Reading an Antibody Interface on a Bacterial DUF4160 Domain, One Variant at a Time

The surface we looked at was a mixed one: strands carrying acids, a central arginine and an exposed tryptophan, flanked by loops with aromatic and acidic side chains. It belongs to a bacterial DUF4160 domain-containing protein, and the binder covering it was an antibody Fv, with one heavy and one light variable domain. Every structure and every binding effect here was computed, not measured, and could be wrong.

Target sequence: MPTVLRKNGFRFHFYFADEFEPPHIHVEKGGNGCKFWLQPIGLSRNEGFKQHELNKIYHIIEENHGQLLAAWRTRFGHL

Starting antibody, heavy then light: VH: QVQLQQPGAELVKPGASVKLSCKASGYTGGMFYIHWVKQRPGHGLEWIGEISLKRGSANYNEKIQKKATLTADKSSSTAFMQLSSLTSEDSAVYYCARDHHTHILDVWGAGTTVTVSS VL: DILLTQSPAILSVSPGERVSFSCRASQSIENVLHWYQQRTNGSPRLLIKYAKYLASGIPSRFSGSGSGTDFTLSINSVESEDIANYYCQQFYGFRATFGSGTKLEIK

Folding the sequences together gives this model.
Amino acid sequence: MPTVLRKNGFRFHFYFADEFEPPHIHVEKGGNGCKFWLQPIGLSRNEGFKQHELNKIYHIIEENHGQLLAAWRTRFGHL
Amino acid sequence: QVQLQQPGAELVKPGASVKLSCKASGYTGGMFYIHWVKQRPGHGLEWIGEISLKRGSANYNEKIQKKATLTADKSSSTAFMQLSSLTSEDSAVYYCARDHHTHILDVWGAGTTVTVSS
Amino acid sequence: DILLTQSPAILSVSPGERVSFSCRASQSIENVLHWYQQRTNGSPRLLIKYAKYLASGIPSRFSGSGSGTDFTLSINSVESEDIANYYCQQFYGFRATFGSGTKLEIK
């Protein structure tokens, strides 16, 4: 799956998504993963991250929000 | 083409534990989540929790007393739910359902009827 | 948690009538609202995904609408095989929740 951003050991990437889903991003580090909605930013699913890690991920998403949304629209906006 | 296989019935005594299985078969072209849903006779659907077959991590409905422990065997594509300290309130049909990363429960098992009888 | 309120609890209609089911969320869930049908002694089956899109194999007499907090499932001409309970379900929030259901009866 294509990587959109790497920051602080986190890999931000897309997965196969239904064209009807709201904009979101998948995040992984080590054996853990999660999914965040992008509009507005919010936790959708958590697979092993602790709260302080989710807080770090949230702030990275905030700082890169425009980039992540643009990448989403490029990949899925034509569907 | 994906099917979820559940045993039909379990008869158990109060205070005991039971382990329910949900085996996925058919197309296996990606990792997905298995959700568990409880339905008492004459009642609606109650979400218990979900487990990732990829990571083995589980999330639970925190608004109800935790009765369930979710586990998975990735190699056999099987999810398990152990129910502990059973009472008559745990008598219900327990469904498993698939979520293929889409937040939709698109494939459902036939359900396992658990009867807790004194 | 996101509460889903379904109304009414029971709908009783004649064959061929149009019927609508209401589901209201306690906060915005965007379009991440799905509808399920459960016939007596059957498993739930997916009818409508993402508020308005028919699932595979579902007859076109079913339709869905809404976004945000107010959602509607409709059957434009009810058939006897539509006797069932209907549940809405959200999975926008971190944990899924179901509505309490609406029972459809045929007079």

Antibody residues are numbered straight along each chain. In the starting model, target Arg45 sat at the center. Heavy Glu50 and Asp99 formed salt bridges with it, and heavy Tyr33 packed against it. Beside it, heavy Arg55 paired with target Glu28 and Glu47. The light chain covered the other side, with Val32 on target Pro22 and Trp37, Tyr50 on Asp18, Phe20 and Glu21, and Phe94 on Leu43, Arg45 and Asn46. Each variant below was built on the parent sequence, meaning the best design up to that point.

We began in CDR-H1 with the heavy-chain mutation Y33D. Predicted affinity decreased sharply, and the parent sequence stayed as it was. Tyr33 had packed on target Arg45 and Glu47 and hydrogen-bonded to Glu47. Asp33 gained a salt bridge with Arg45 but placed a second negative charge close to Glu47, and heavy Ser52 lost its hydrogen bond to that glutamate. Repulsion between the two acids probably outweighed the new salt bridge.

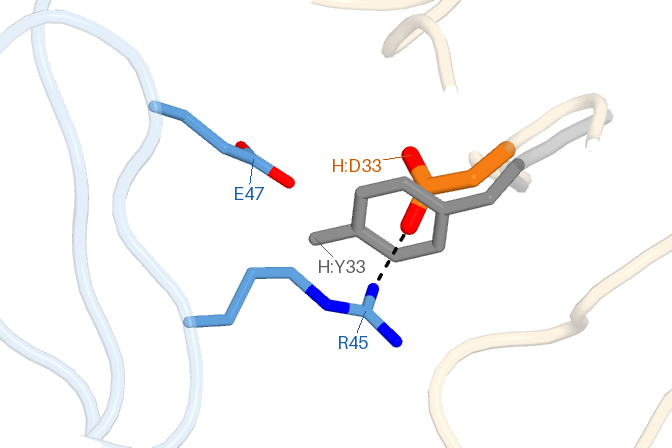
Heavy Y33D beside target Arg45 and Glu47, with the old side chain in gray, the new one in orange and the target in blue. Only one of the repeated predictions is pictured each time, with dashes for its possible hydrogen bonds; the text follows the consensus of the predictions, so the two can differ.

The next variant carried T102S in CDR-H3 of the heavy chain. It outperformed the parent sequence in silico and replaced it. Thr102 had made only glancing contact with target Asp18 and Glu21, and Ser102 touched Glu21 just as lightly. Serine is the smaller residue, but these contacts don't explain the gain.

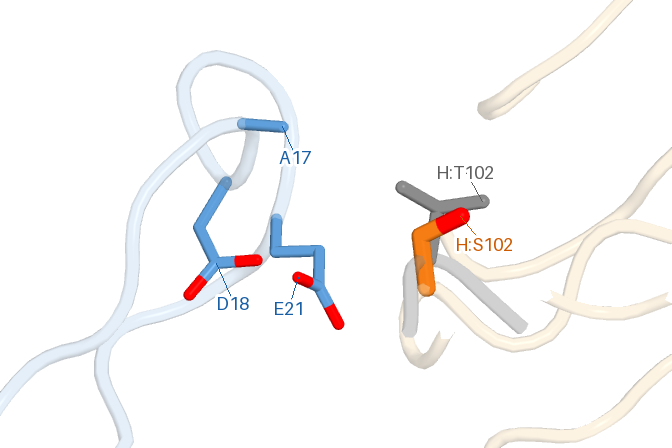
Heavy T102S near target Ala17, Asp18 and Glu21.

Three mutations then arrived together: heavy S52E and R55E in CDR-H2, and light K49Y in the framework. The combination was strongly disfavored by the calculation, so it was dropped. In the parent, Ser52 hydrogen-bonded to target Glu47, while Arg55 made salt bridges with Glu28 and Glu47 and packed on Asn32. Light Lys49 had no steady contact. The model could not place the variant reliably, so its new contacts can't be read. A likely reason is charge: two new acids faced an acidic patch that had lost its arginine partner. The trio can't be divided into separate effects.

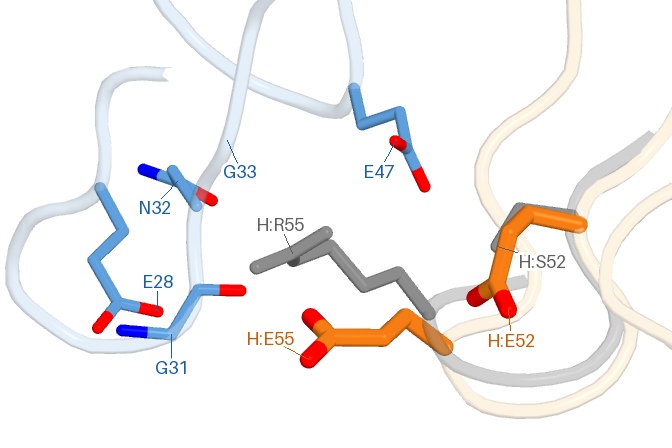
Heavy R55E and S52E laid onto the earlier design's pose, with target Glu28, Gly31, Asn32, Gly33 and Glu47.

Another variant combined heavy G30Q and Y33L, both in CDR-H1, with light V32P in CDR-L1. It underperformed the parent sequence in silico and was not kept. Gln30 packed on target Met1 and Tyr15, which Gly30 had hardly reached. Leu33, however, kept only the packing on Arg45 and lost both contacts with Glu47. Light Pro32 gave up Val32's packing on Pro22 and Trp37. Lost contacts at heavy 33 and light 32 may have cost more than Gln30 added, though the variant doesn't say which mattered.

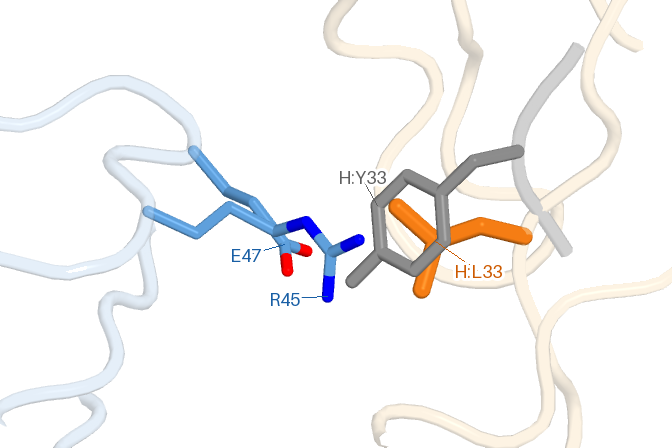
Heavy Y33L at target Arg45 and Glu47.

We then saw heavy Y33F in CDR-H1, heavy H103N in CDR-H3 and light F94T in CDR-L3. The set was predicted to be beneficial and became the new parent sequence. Phe33 kept the packing on target Arg45 and Glu47 without the hydrogen bond to Glu47. Asn103 kept His103's hydrogen bonds to Lys35 and Ser44, added one to Arg45, and still packed on Trp37. Light Thr94 held on to Leu43 but left Arg45 and Asn46. One plausible contribution is the compact, polar Asn103 among polar neighbors, but the credit belongs to the set.

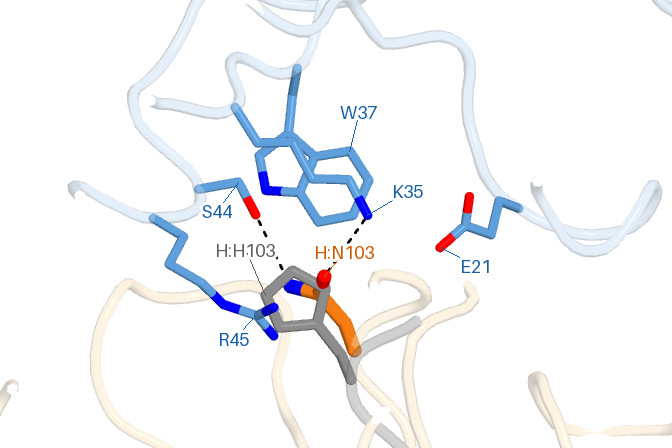
Heavy H103N among target Glu21, Lys35, Trp37, Ser44 and Arg45.

One residue further along CDR-H3, the heavy mutation I104Y was tried alone. It was predicted to be neutral, and the parent sequence was retained. Neither Ile104 nor Tyr104 made a steady contact with the target. Elsewhere, light Tyr50 gained a hydrogen bond to target Glu21 while heavy Asn103 lost the one to Arg45. Position 104 seems to lie outside the working contact surface, which would fit the flat result.

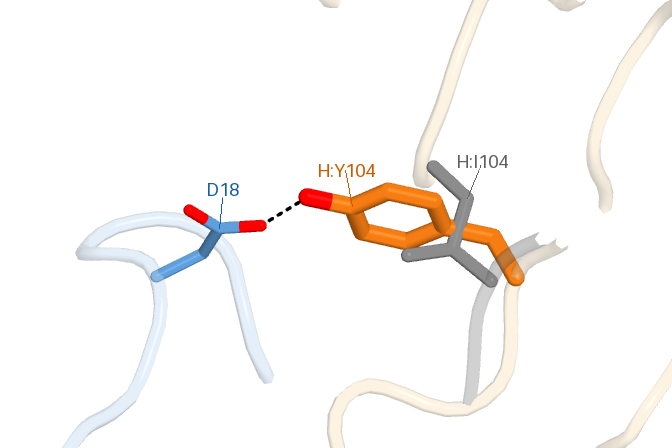
Heavy I104Y, with target Asp18 drawn.

Back in CDR-H2, a heavy-chain variant combined R55E, S57N and N59S. Predicted affinity fell steeply, and the parent sequence was kept. Arg55 had paired with target Glu28 and Glu47 and hydrogen-bonded to the backbone of Gly31 and Asn32. Glu55 merely packed on Glu47. Asn57 only brushed Glu47 and Gly48, and Ser59 lost Asn59's hydrogen bond to the backbone of Asn46. Reversing the charge at 55, opposite two acids, is the likeliest main problem, although the other two mutations may have contributed.

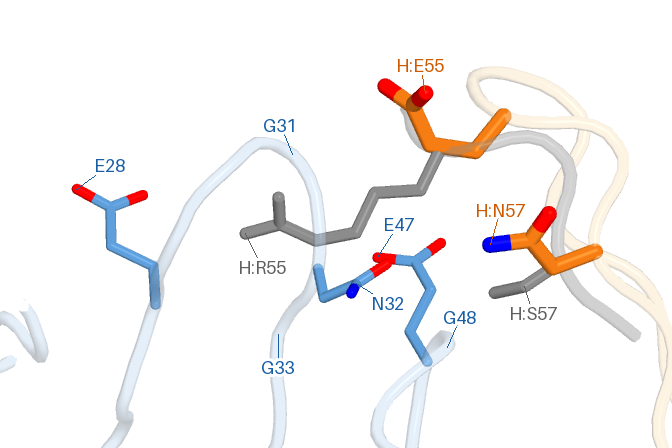
Heavy R55E and S57N near target Glu28, Gly31, Asn32, Gly33, Glu47 and Gly48.

Heavy E50K, also in CDR-H2, was a single mutation. It was predicted to be strongly deleterious and went no further. Glu50 had formed a salt bridge with target Arg45. With Lys50, the model gave no dependable placement for the antibody, so no replacement contact can be described. The simplest inference is that a favorable charge pair became two positive charges facing each other.

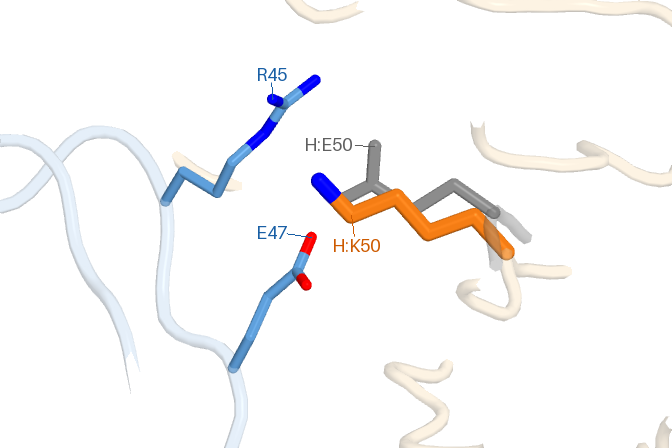
Heavy E50K at target Arg45 and Glu47.

The next heavy-chain variant spread across three loops: H35W in CDR-H1, K54H in CDR-H2 and H101W in CDR-H3. It underperformed in silico, leaving the parent sequence in place. Trp101 looked impressive, spreading from target Tyr15 onto His26, Cys34, Lys35, Arg45 and Glu47 and keeping its backbone hydrogen bond to Lys35. But Trp35 and His54 made no steady contact, and Arg55 lost its salt bridge with Glu28. Wider aromatic packing may not have repaid the weaker charge pairing.

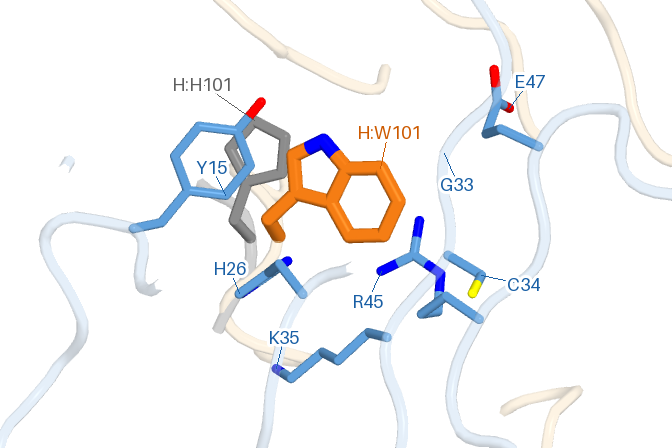
Heavy H101W with target Tyr15, His26, Gly33, Cys34, Lys35, Arg45 and Glu47.

Then came heavy S52G and N59R in CDR-H2, paired with light V32I in CDR-L1. The calculation disfavored this combination heavily, and it was set aside. Gly52 could not keep Ser52's side-chain hydrogen bond to target Glu47, and Arg59 lost the bond to the backbone of Asn46. Arg55 also lost its salt bridge with Glu28. Light Ile32 actually gained packing on Glu21 while keeping Pro22 and Trp37. The losses on the heavy side are the more likely cause, but they can't be ranked.

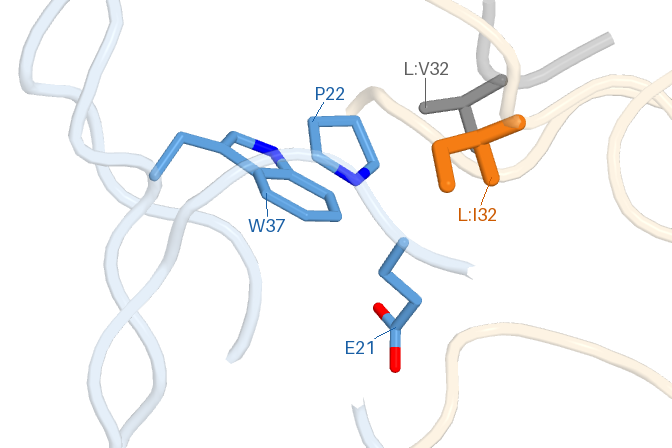
Light V32I against target Glu21, Pro22 and Trp37.

A further heavy-chain variant brought M31D in CDR-H1 together with S102T and N103T in CDR-H3. Predicted affinity was essentially unchanged, and the parent sequence stayed. Asp31 hydrogen-bonded to target Tyr15 and packed on it, where Met31 had no steady contact. Against that, Thr103 lost Asn103's hydrogen bonds to Lys35, Ser44 and Arg45, and Ser52 lost its bond to Glu47. Polar contacts gained and lost may have roughly balanced.

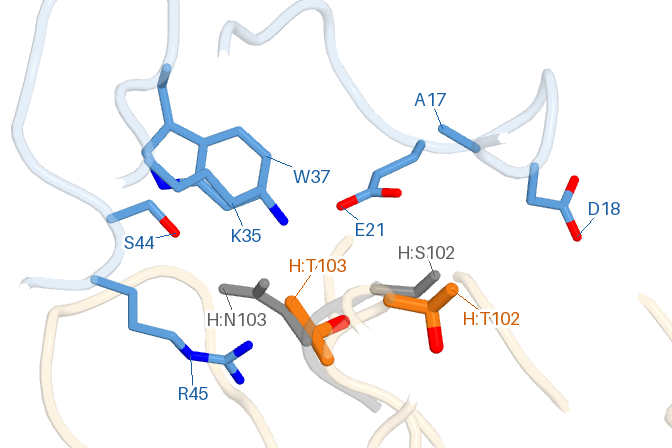
Heavy N103T and S102T near target Ala17, Asp18, Glu21, Lys35, Trp37, Ser44 and Arg45.

The same two H3 positions changed again, as S102K and N103Y, alongside G30Y in CDR-H1, all in the heavy chain. This variant was predicted to be far worse than the parent sequence, which was kept. Asn103's hydrogen bonds to target Lys35, Ser44 and Arg45 were at stake, but the variant's interface could not be modelled with confidence. The larger Tyr103 may have been hard to fit there. Three bulky replacements came together, so that remains a guess.

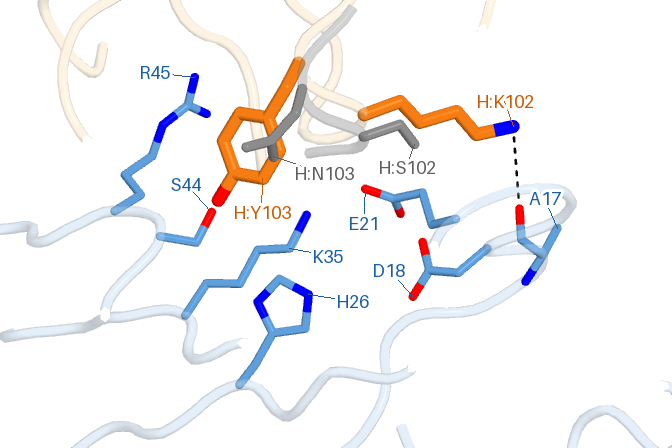
Heavy N103Y and S102K beside target Ala17, Asp18, Glu21, His26, Lys35, Ser44 and Arg45.

Another variant joined heavy S57H in CDR-H2 with light V32A in CDR-L1 and light Y50L in CDR-L2. The calculation saw no real difference, so nothing was carried forward. His57 packed on target Glu47 and added Gly48. Light Ala32 lost Pro22 and Trp37, while Leu50 kept Phe20 and Glu21 but let go of Asp18. The smaller light-chain side chains gave up packing that His57 may have partly offset.

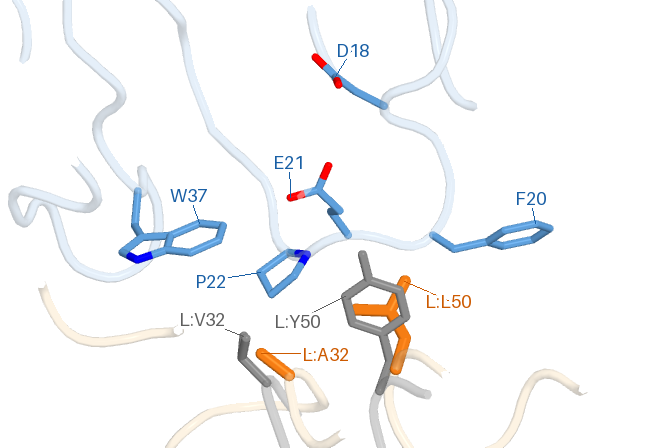
Light Y50L and V32A near target Asp18, Phe20, Glu21, Pro22 and Trp37.

Heavy M31D returned, this time with light N31T in CDR-L1 and light F91H in CDR-L3. The combination was favored by the calculation and became the parent sequence. Asp31 again hydrogen-bonded to target Tyr15 and packed on it. Light His91 replaced Phe91's packing on Arg45 with a hydrogen bond. Light Thr31 lost Asn31's hydrogen bond to the backbone of Phe20, and heavy Ser52 lost its own to Glu47. New polar contacts at Tyr15 and Arg45 plausibly outweighed those losses, with the shares unknown.

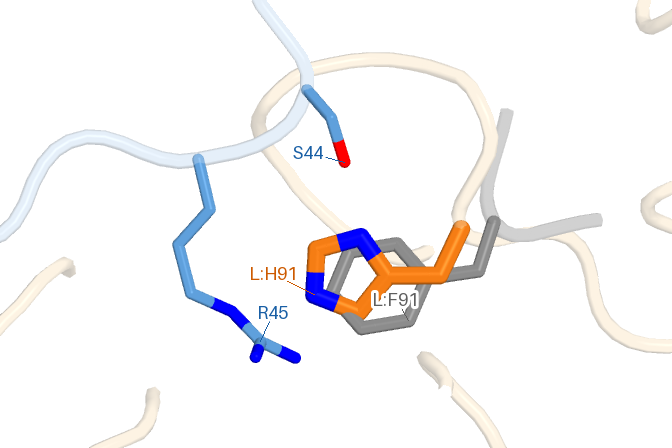
Light F91H at target Ser44 and Arg45.

In CDR-L3, light T94I was tested by itself. The mutation was predicted to be neutral, and the parent sequence held. Thr94 and Ile94 both packed on target Leu43. Heavy Lys54 lost a salt bridge with Glu28 in the new model, and Arg55 lost its packing on Gly33. The shared contact with Leu43 may explain why the extra greasy bulk changed so little.

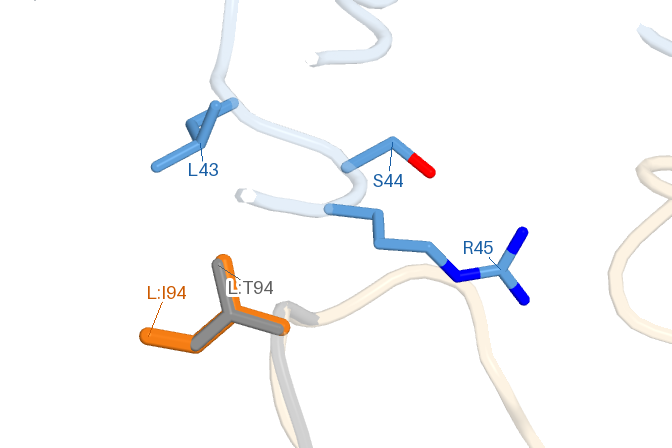
Light T94I near target Leu43, Ser44 and Arg45.

One more variant combined heavy H101Y in CDR-H3, light V32N in CDR-L1 and light G93S in CDR-L3. It performed on par with the parent sequence in silico and did not replace it. Tyr101 kept His101's packing on target Tyr15 and its backbone hydrogen bond to Lys35, then added His26 and a hydrogen bond to Glu47. Light Asn32 kept Trp37 but lost Pro22, Ser93 made only slight contacts, and heavy Asn103 lost its bond to Arg45. Gains and losses may have offset each other.

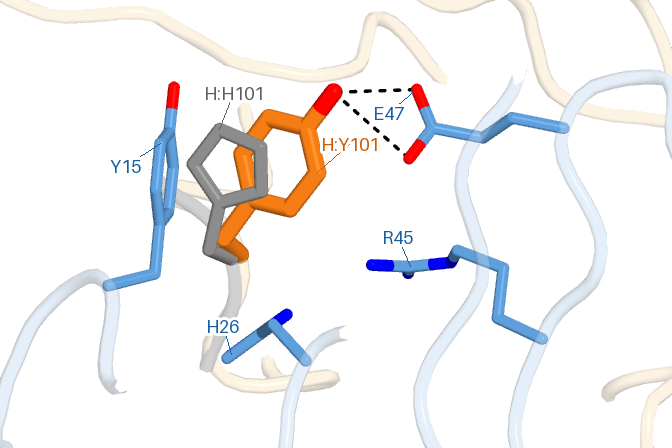
Heavy H101Y with target Tyr15, His26, Arg45 and Glu47.

That left the variant with heavy M31D, light N31T and light F91H as the overall best, on top of the earlier heavy T102S, Y33F and H103N and light F94T. It was predicted to be far better than the starting antibody, with a confidently modelled interface.

Best design, heavy then light: VH: QVQLQQPGAELVKPGASVKLSCKASGYTGGDFFIHWVKQRPGHGLEWIGEISLKRGSANYNEKIQKKATLTADKSSSTAFMQLSSLTSEDSAVYYCARDHHSNILDVWGAGTTVTVSS VL: DILLTQSPAILSVSPGERVSFSCRASQSIETVLHWYQQRTNGSPRLLIKYAKYLASGIPSRFSGSGSGTDFTLSINSVESEDIANYYCQQHYGTRATFGSGTKLEIK

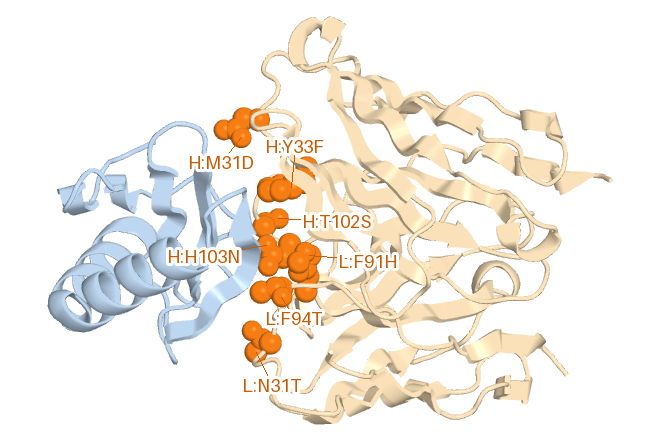
The whole final complex, target pale blue and binder pale orange, with side chains that differ from the start as orange spheres.

So what did this target want from a binder? Above all, the predictions favored matching its charges. Target Arg45 called for acid at heavy 50, where lysine alone was heavily disfavored; heavy Asp99 made a similar salt bridge but was never varied. Target Glu28 and Glu47 called for a positive side chain at heavy 55. Both variants with glutamate there fell badly, though always in company. Heavy 33 favored an aromatic ring, Tyr or Phe, and acid should be avoided there, so close to Glu47.

Heavy 103 suited a compact polar residue such as Asn, with Thr tolerated in one mixture and Tyr suspect in another. A small residue, Ser, was preferred at heavy 102, for reasons the contacts don't show. Heavy Asp31 reached target Tyr15 both times it appeared, once in a neutral set and once in a better one. Heavy Asn59, bonded to the backbone of Asn46, is best left alone, since both sets that replaced it fared very poorly. At heavy 101, His or Tyr looked acceptable, while Trp brought more contact but no predicted benefit in its set.

On the light chain, His91 offered Arg45 a polar partner, and residue 94 needed only a modest side chain against Leu43, Thr or Ile. Light 32 tolerated Ala and Asn within neutral sets, so its packing on Pro22 seems helpful rather than essential. The broader lesson is to settle the charges around Arg45, Glu28 and Glu47 first, and not to assume that a larger contact area will make up for disturbing them.